The target was the UPF0178 protein EAH89_14120 from Roseomonas, or possibly one domain of it: MSAPHLYVDGDACPVRDEAFRVAERHGLPVTVVANGSRGVRLPDWVRRVIVADGPDVADDWIADSIRPGDICVTADIPLASRCLAAGGHAVSPSGKVWDTTNIGQALAGREISRHMREVTNGQTRHSSFSADNRSRFLQALETTVQRAMRGPAPPPPAMPDFFSD

The starting design was an 86-residue minibinder: MSREERIRILEEWLERGMRELEEALERGDSPVEYYYFLMYQIGTIIQALGELYPEEERERKARERLKEYLRLYEKVKAEVKRQERQ

Structure prediction before any mutation:
């Protein structure tokens, strides 16, 4: 079959360029899914999918498209869990690798943490995305790609080119 | 205690936890914290099983458990929304 397909949740993803570098090195097709074009330029080899505005529309598109062996880059734990249930892989922009055994605890923990902030009027902490986060993401994605390439075959490669203009 | 026996015990606790969560959802009179508590317990058991399942079965069994878990998660989300309307 063909190489794993890489899905990126949102064109504002902070590690978008890092994901492209890893994918290009391994020859992986990439799709970026977003709910609007904001003038962000993508490499010509990267597919852009624009979905309608609305809660979960991009998430649903990715979860419906992902095949066993594909990879999703997302910070959204519910989307990551759907991707894993479908046989795919999930990595967060911060470099957390999700798997079928750890994602349930993460879902519950996310809900508990959100609830506790609401009950206690908890503070919102501001943190910037750092170079350390990018390094962790690169390592996590590289490892995930290598695992995916050993697993079940991804969707077929893109059809032959149309260049001959 | 053998690994197989540990797995059987944890699967029994998992089934009991999932049953309790489903029963609480049917009653509809539990505080939101109780649903999240049960979800956390269930998730913890699933993670422990994932470390104990034989490697050749691990992915298949862990995915089955995740699918069951996600069905319950959707029911919890629906119940939390119902309580917020009231």

The site centered on the target helix running from Ile103 to His115, the adjoining loop at Thr100 and Thr101, and a neighboring patch around Ser81, Leu84, Ala85 and Gly87. Binder helix 2 lay along the target from Thr101 to His115, while binder helix 3 bridged the target helix and the patch. All structures and effects on binding described here were computed by a structure prediction model, and none was measured at the bench. Each candidate was made from the best design up to that point, called the reference, and compared with it.

The first candidate combined R63N and L70T, and predicted affinity fell sharply. In binder helix 3, Arg63 had rested against target Ala85 and Gly87, and Leu70 against target Ser81. The shorter, polar replacements may have failed to reach this patch, but the model could not place the binder reliably, and neither mutation could be blamed alone.

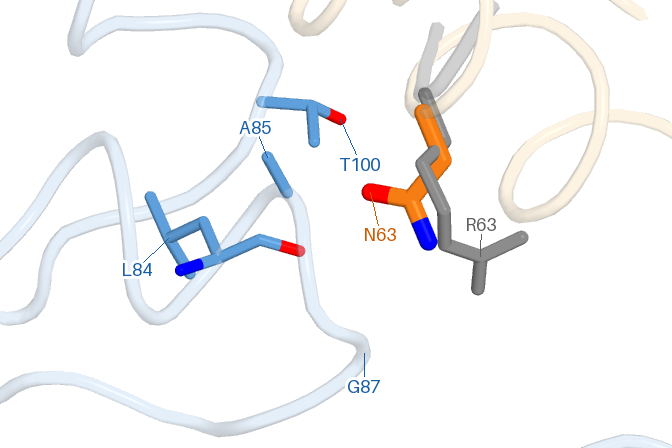
R63N is shown with the old side chain in gray, the new one in orange, and target Leu84, Ala85, Gly87 and Thr100 in blue. Here and below, any dashes link polar atoms that lie close in one sampled model; only those that persist from model to model count as bonds in the text.

Pairing L66I with Y69G was computed to be strongly unfavorable. Binder Leu66 had nestled among target Leu84, Ala85, Thr100 and Ile103, while binder Tyr69 had hydrogen-bonded to the backbone of target Gly104. No dependable binding arrangement emerged. Glycine removes the ring and loosens a helix, and isoleucine branches closer to the backbone than leucine, so either could have disturbed helix 3.

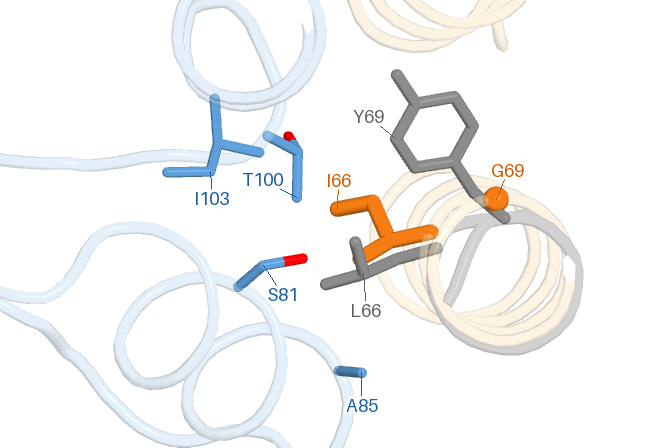
L66I and Y69G appear near target Ser81, Ala85, Thr100 and Ile103, with the old binder overlaid on the new pose.

With Y40A and L66I, the design was much less likely to bind, by the model. Tyr40, in binder helix 2, had hydrogen-bonded to target Gln105 and covered target Ala108 and Ile112, a span too wide for alanine. Lost packing was a plausible cause, although the new placement was uncertain and L66I may have contributed.

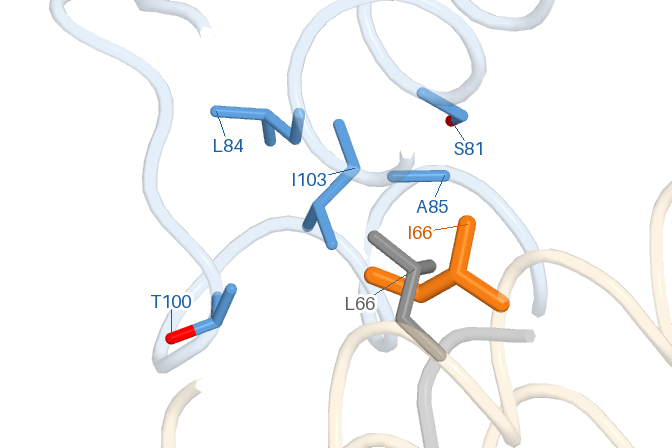
L66I is drawn with target Ser81, Leu84, Ala85, Thr100 and Ile103.

The single mutation Y69N gave a poorer predicted binder. The tyrosine had lain over target Gly104 and bonded to its backbone, whereas the asparagine only grazed target Gly104 and Leu107. Glycine leaves an open spot on a helix surface, which a broad ring probably covered better than a small amide.

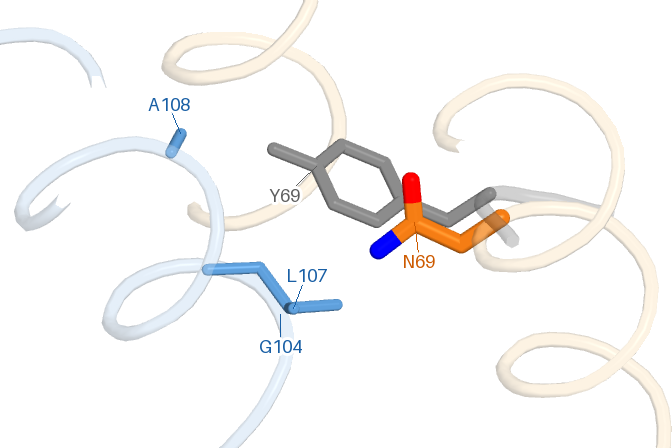
Y69N is shown beside target Gly104, Leu107 and Ala108.

Predicted affinity fell with Y73W, farther along binder helix 3. Tryptophan kept the contacts with target Leu107 and Glu111 and added target Ala108, but the tyrosine's hydrogen bond to Glu111 disappeared. Binder Met39 also lost touch with Ala108. The larger ring apparently did not repay these losses.

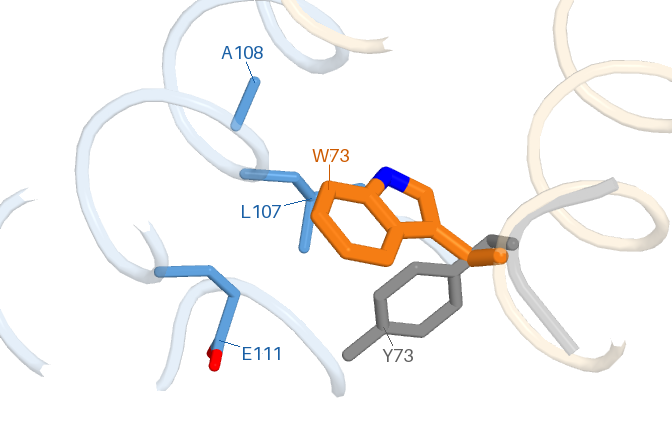
Y73W appears with target Leu107, Ala108 and Glu111, the old binder superimposed on the new pose.

The candidate carrying R63K and L66I was a far poorer predicted binder. The original residues had together covered target Leu84, Ala85, Gly87, Thr100 and Ile103, and the mutant complex was too uncertain for its contacts to be read. Preserving charge at one position and hydrophobicity at the other was not enough, suggesting that shape mattered. L66I had not been tested alone, however, so its share was unknown.

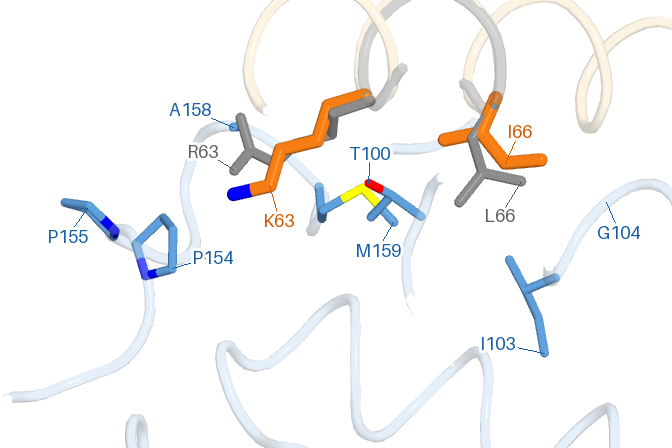
R63K and L66I are drawn with target residues including Thr100, Ile103, Gly104, Pro154 and Pro155.

E33L and Y40F were introduced together in binder helix 2, and predicted affinity rose. Leu33 gave up the glutamate's hydrogen bond to target His115 but stayed against that residue and reached target Ile112. Phe40 gave up the hydrogen bond to target Gln105, retained the ring's packing and added target Gly109. Binder Met39 lost its contact with target Ala108. Nonpolar coverage around Ile112 seemed to outweigh the hydrogen bonds, though the credit could not be divided between the mutations. This candidate replaced the starting design as the reference.

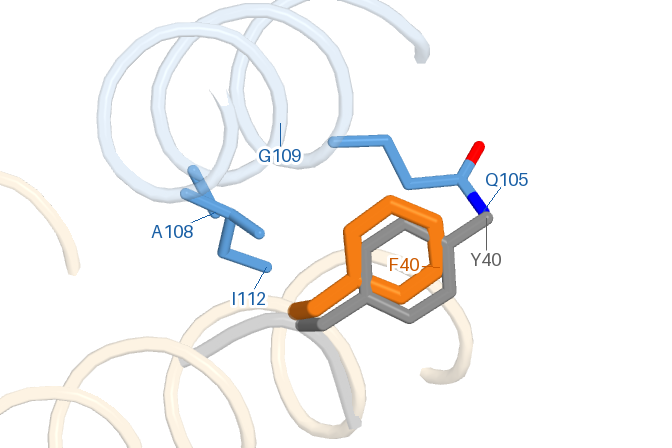
Y40F is shown with target Gln105, Ala108, Gly109 and Ile112, the old binder overlaid on the new pose.

G43A, also in binder helix 2, was computed to be favorable. Glycine had only brushed target Thr101, Gly104 and Gln105, whereas alanine settled against Gly104 and Gln105. Its methyl group probably filled a small gap, and alanine's greater preference for helices may also have helped. The mutation was carried forward.

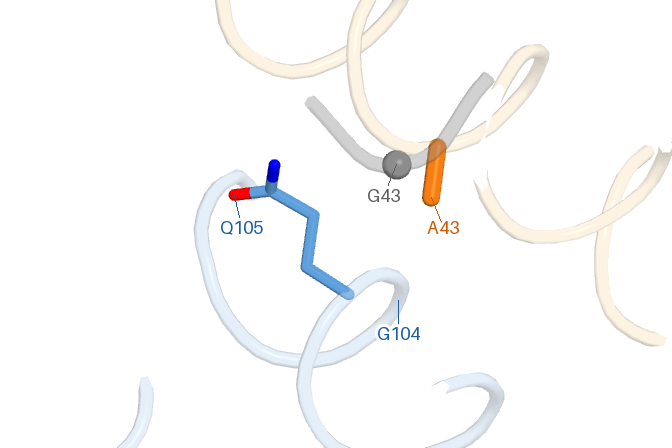
G43A is drawn beside target Gly104 and Gln105.

Adding A62S and Y69F in helix 3 made the binder more likely to bind, by the model. Position 62 made only glancing contact with target Thr100 and Thr101, both before and after. Phe69 lost the hydrogen bond to target Gly104 but still covered that residue and now pressed on target Leu107. Contacts shifted along binder helix 2 as well, where Met39 regained target Ala108. Taken with Y69N, this suggested that the ring mattered more than the hydroxyl, although a contribution from Ser62 could not be excluded. Both mutations entered the reference.

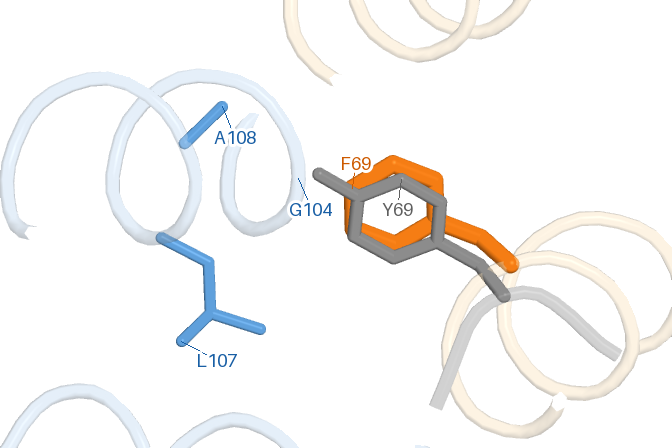
Y69F appears alongside target Gly104, Leu107 and Ala108.

F37Y left predicted affinity essentially unchanged. Phe37, in binder helix 2, had touched target Ile112, while the tyrosine found no consistent partner. Binder Leu33 shifted from target Ile112 to Met116, which may have compensated. The mutation was not kept.

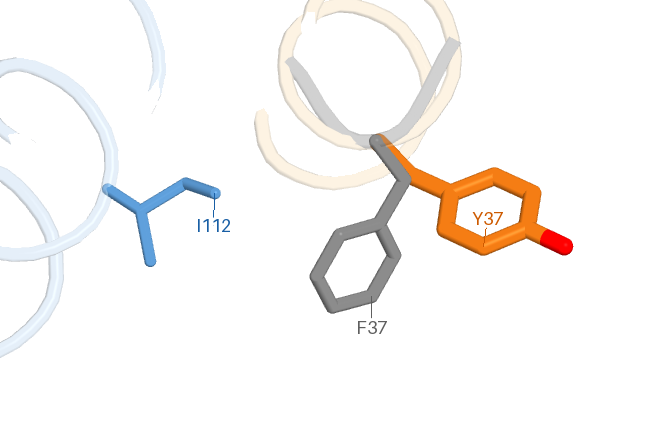
F37Y is shown with target Ile112.

The combination of R63L and L70K was computed to be highly unfavorable. In the reference, binder Arg63 hydrogen-bonded to the backbone of target Leu84 and lay against target Ala85 and Gly87, while binder Leu70 met target Ser81. A leucine side chain cannot donate that bond, and lysine brought charge to a nonpolar position. Either might explain the result, but the model offered no trustworthy complex to inspect.

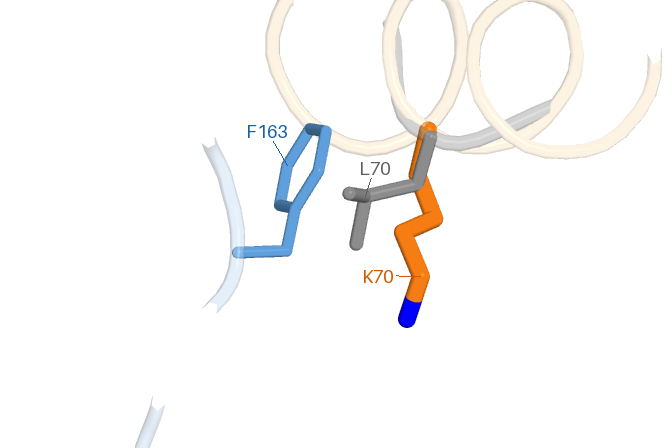
L70K is drawn with target Phe163, the old binder superimposed on the new pose.

With A43Q and L66Y, predicted affinity dropped steeply. Binder Ala43 had fitted against target Gly104 and Gln105, and binder Leu66 among target Leu84, Ala85, Thr100 and Ile103. Both replacements were larger and may have crowded the interface, although the binder's position was too doubtful to confirm this.

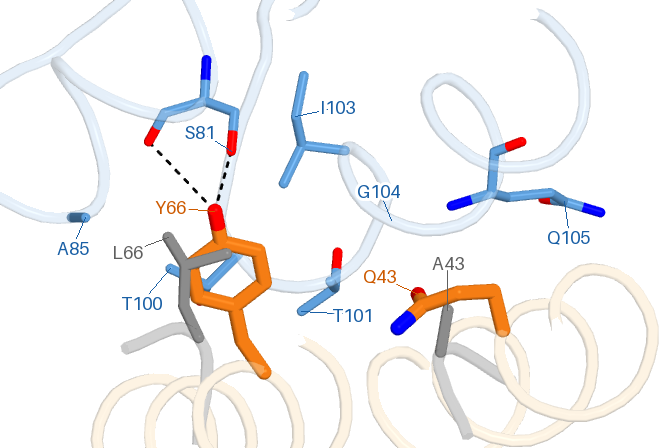
A43Q and L66Y appear with target Ser81, Ala85, Thr100, Thr101, Ile103, Gly104 and Gln105.

F40A with Q47D produced a much poorer predicted binder. The ring of binder Phe40 had spanned target Gln105, Ala108 and Ile112, whereas alanine scarcely reached Ala108 and Ile112. Binder Asp47 kept the contact with target Thr101 and added Gln105. The missing ring was the likelier cause, in keeping with the Y40A candidate, but the new negative charge could also have played a part.

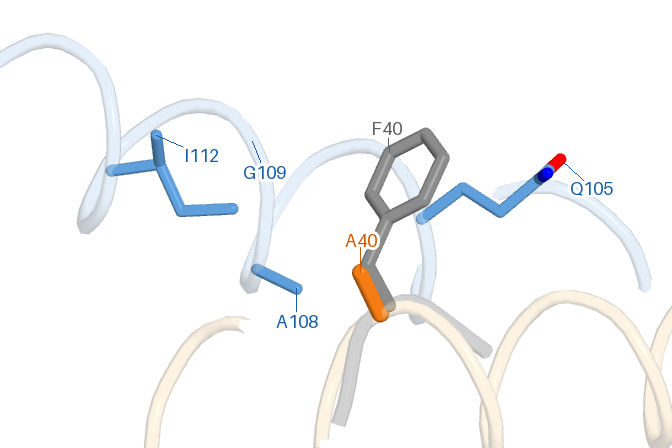
F40A is shown opposite target Gln105, Ala108, Gly109 and Ile112.

A candidate bearing R3K and R63Y was less likely to bind, by the model. Position 3, in binder helix 1, had no lasting contact with the target in either form. Binder Tyr63 hydrogen-bonded to the backbone of target Ala85 instead of Leu84, left target Gly87, and reached target Thr100, Pro155 and Pro156. Meanwhile, binder Leu66 lost target Ala85 and binder Leu70 lost target Ser81. The ring may have won its contacts at its neighbors' expense.

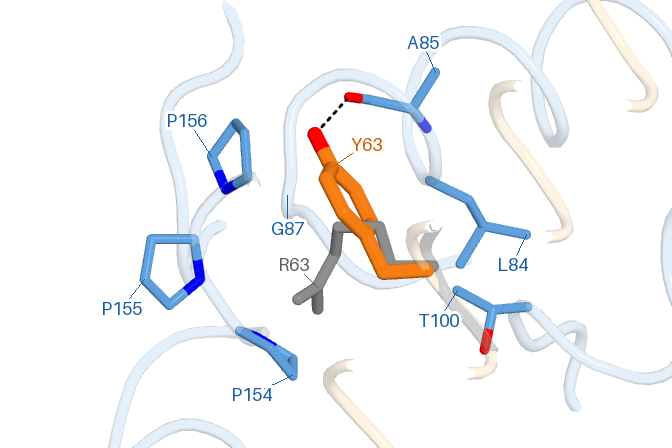
R63Y appears with target Leu84, Ala85, Gly87, Thr100 and Pro154 to Pro156, the old binder overlaid on the new pose.

F40W was computed to be roughly neutral. Tryptophan still rested on target Gln105 and Ala108, but neither it nor binder Leu33 retained contact with target Ile112. The position appeared to tolerate a larger ring without profiting from it, and the reference stood.

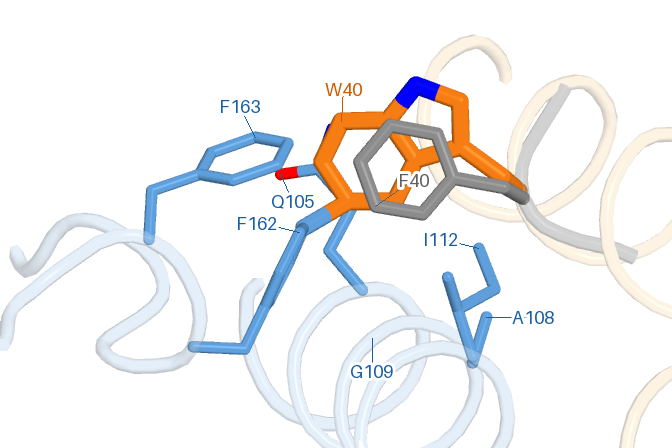
F40W is drawn with target Gln105, Ala108, Gly109, Ile112, Phe162 and Phe163.

The best design overall carried E33L, Y40F, G43A, A62S and Y69F, had a confidently modelled interface, and was a far better predicted binder than the start: MSREERIRILEEWLERGMRELEEALERGDSPVLYYYFLMFQIATIIQALGELYPEEERERKSRERLKEFLRLYEKVKAEVKRQERQ

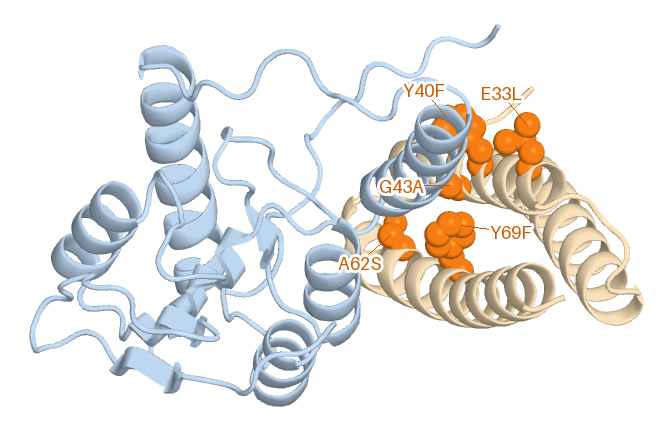
The whole final complex is shown with the target in pale blue, the binder in pale orange, and side chains that differ from the start as orange spheres.

Against this target, the predictions favored a closely fitted, largely nonpolar face. On binder helix 2, that meant leucine at position 33 against target Ile112 and His115, an aromatic ring at 40 across target Gln105, Ala108 and Ile112, and a small alanine at 43 beside target Gly104. On binder helix 3, they favored phenylalanine at 69 over target Gly104 and Leu107, and tyrosine at 73 bonded to target Glu111. They also favored keeping binder Arg63, Leu66 and Leu70 against the target patch from Ser81 to Gly87. Every candidate that altered one of these was a poorer predicted binder, though each carried two mutations. The other changes to avoid, by the model, were replacing the rings at 40 and 69 with small side chains, enlarging the ring at 73, and adding bulk at 43 and 66 together.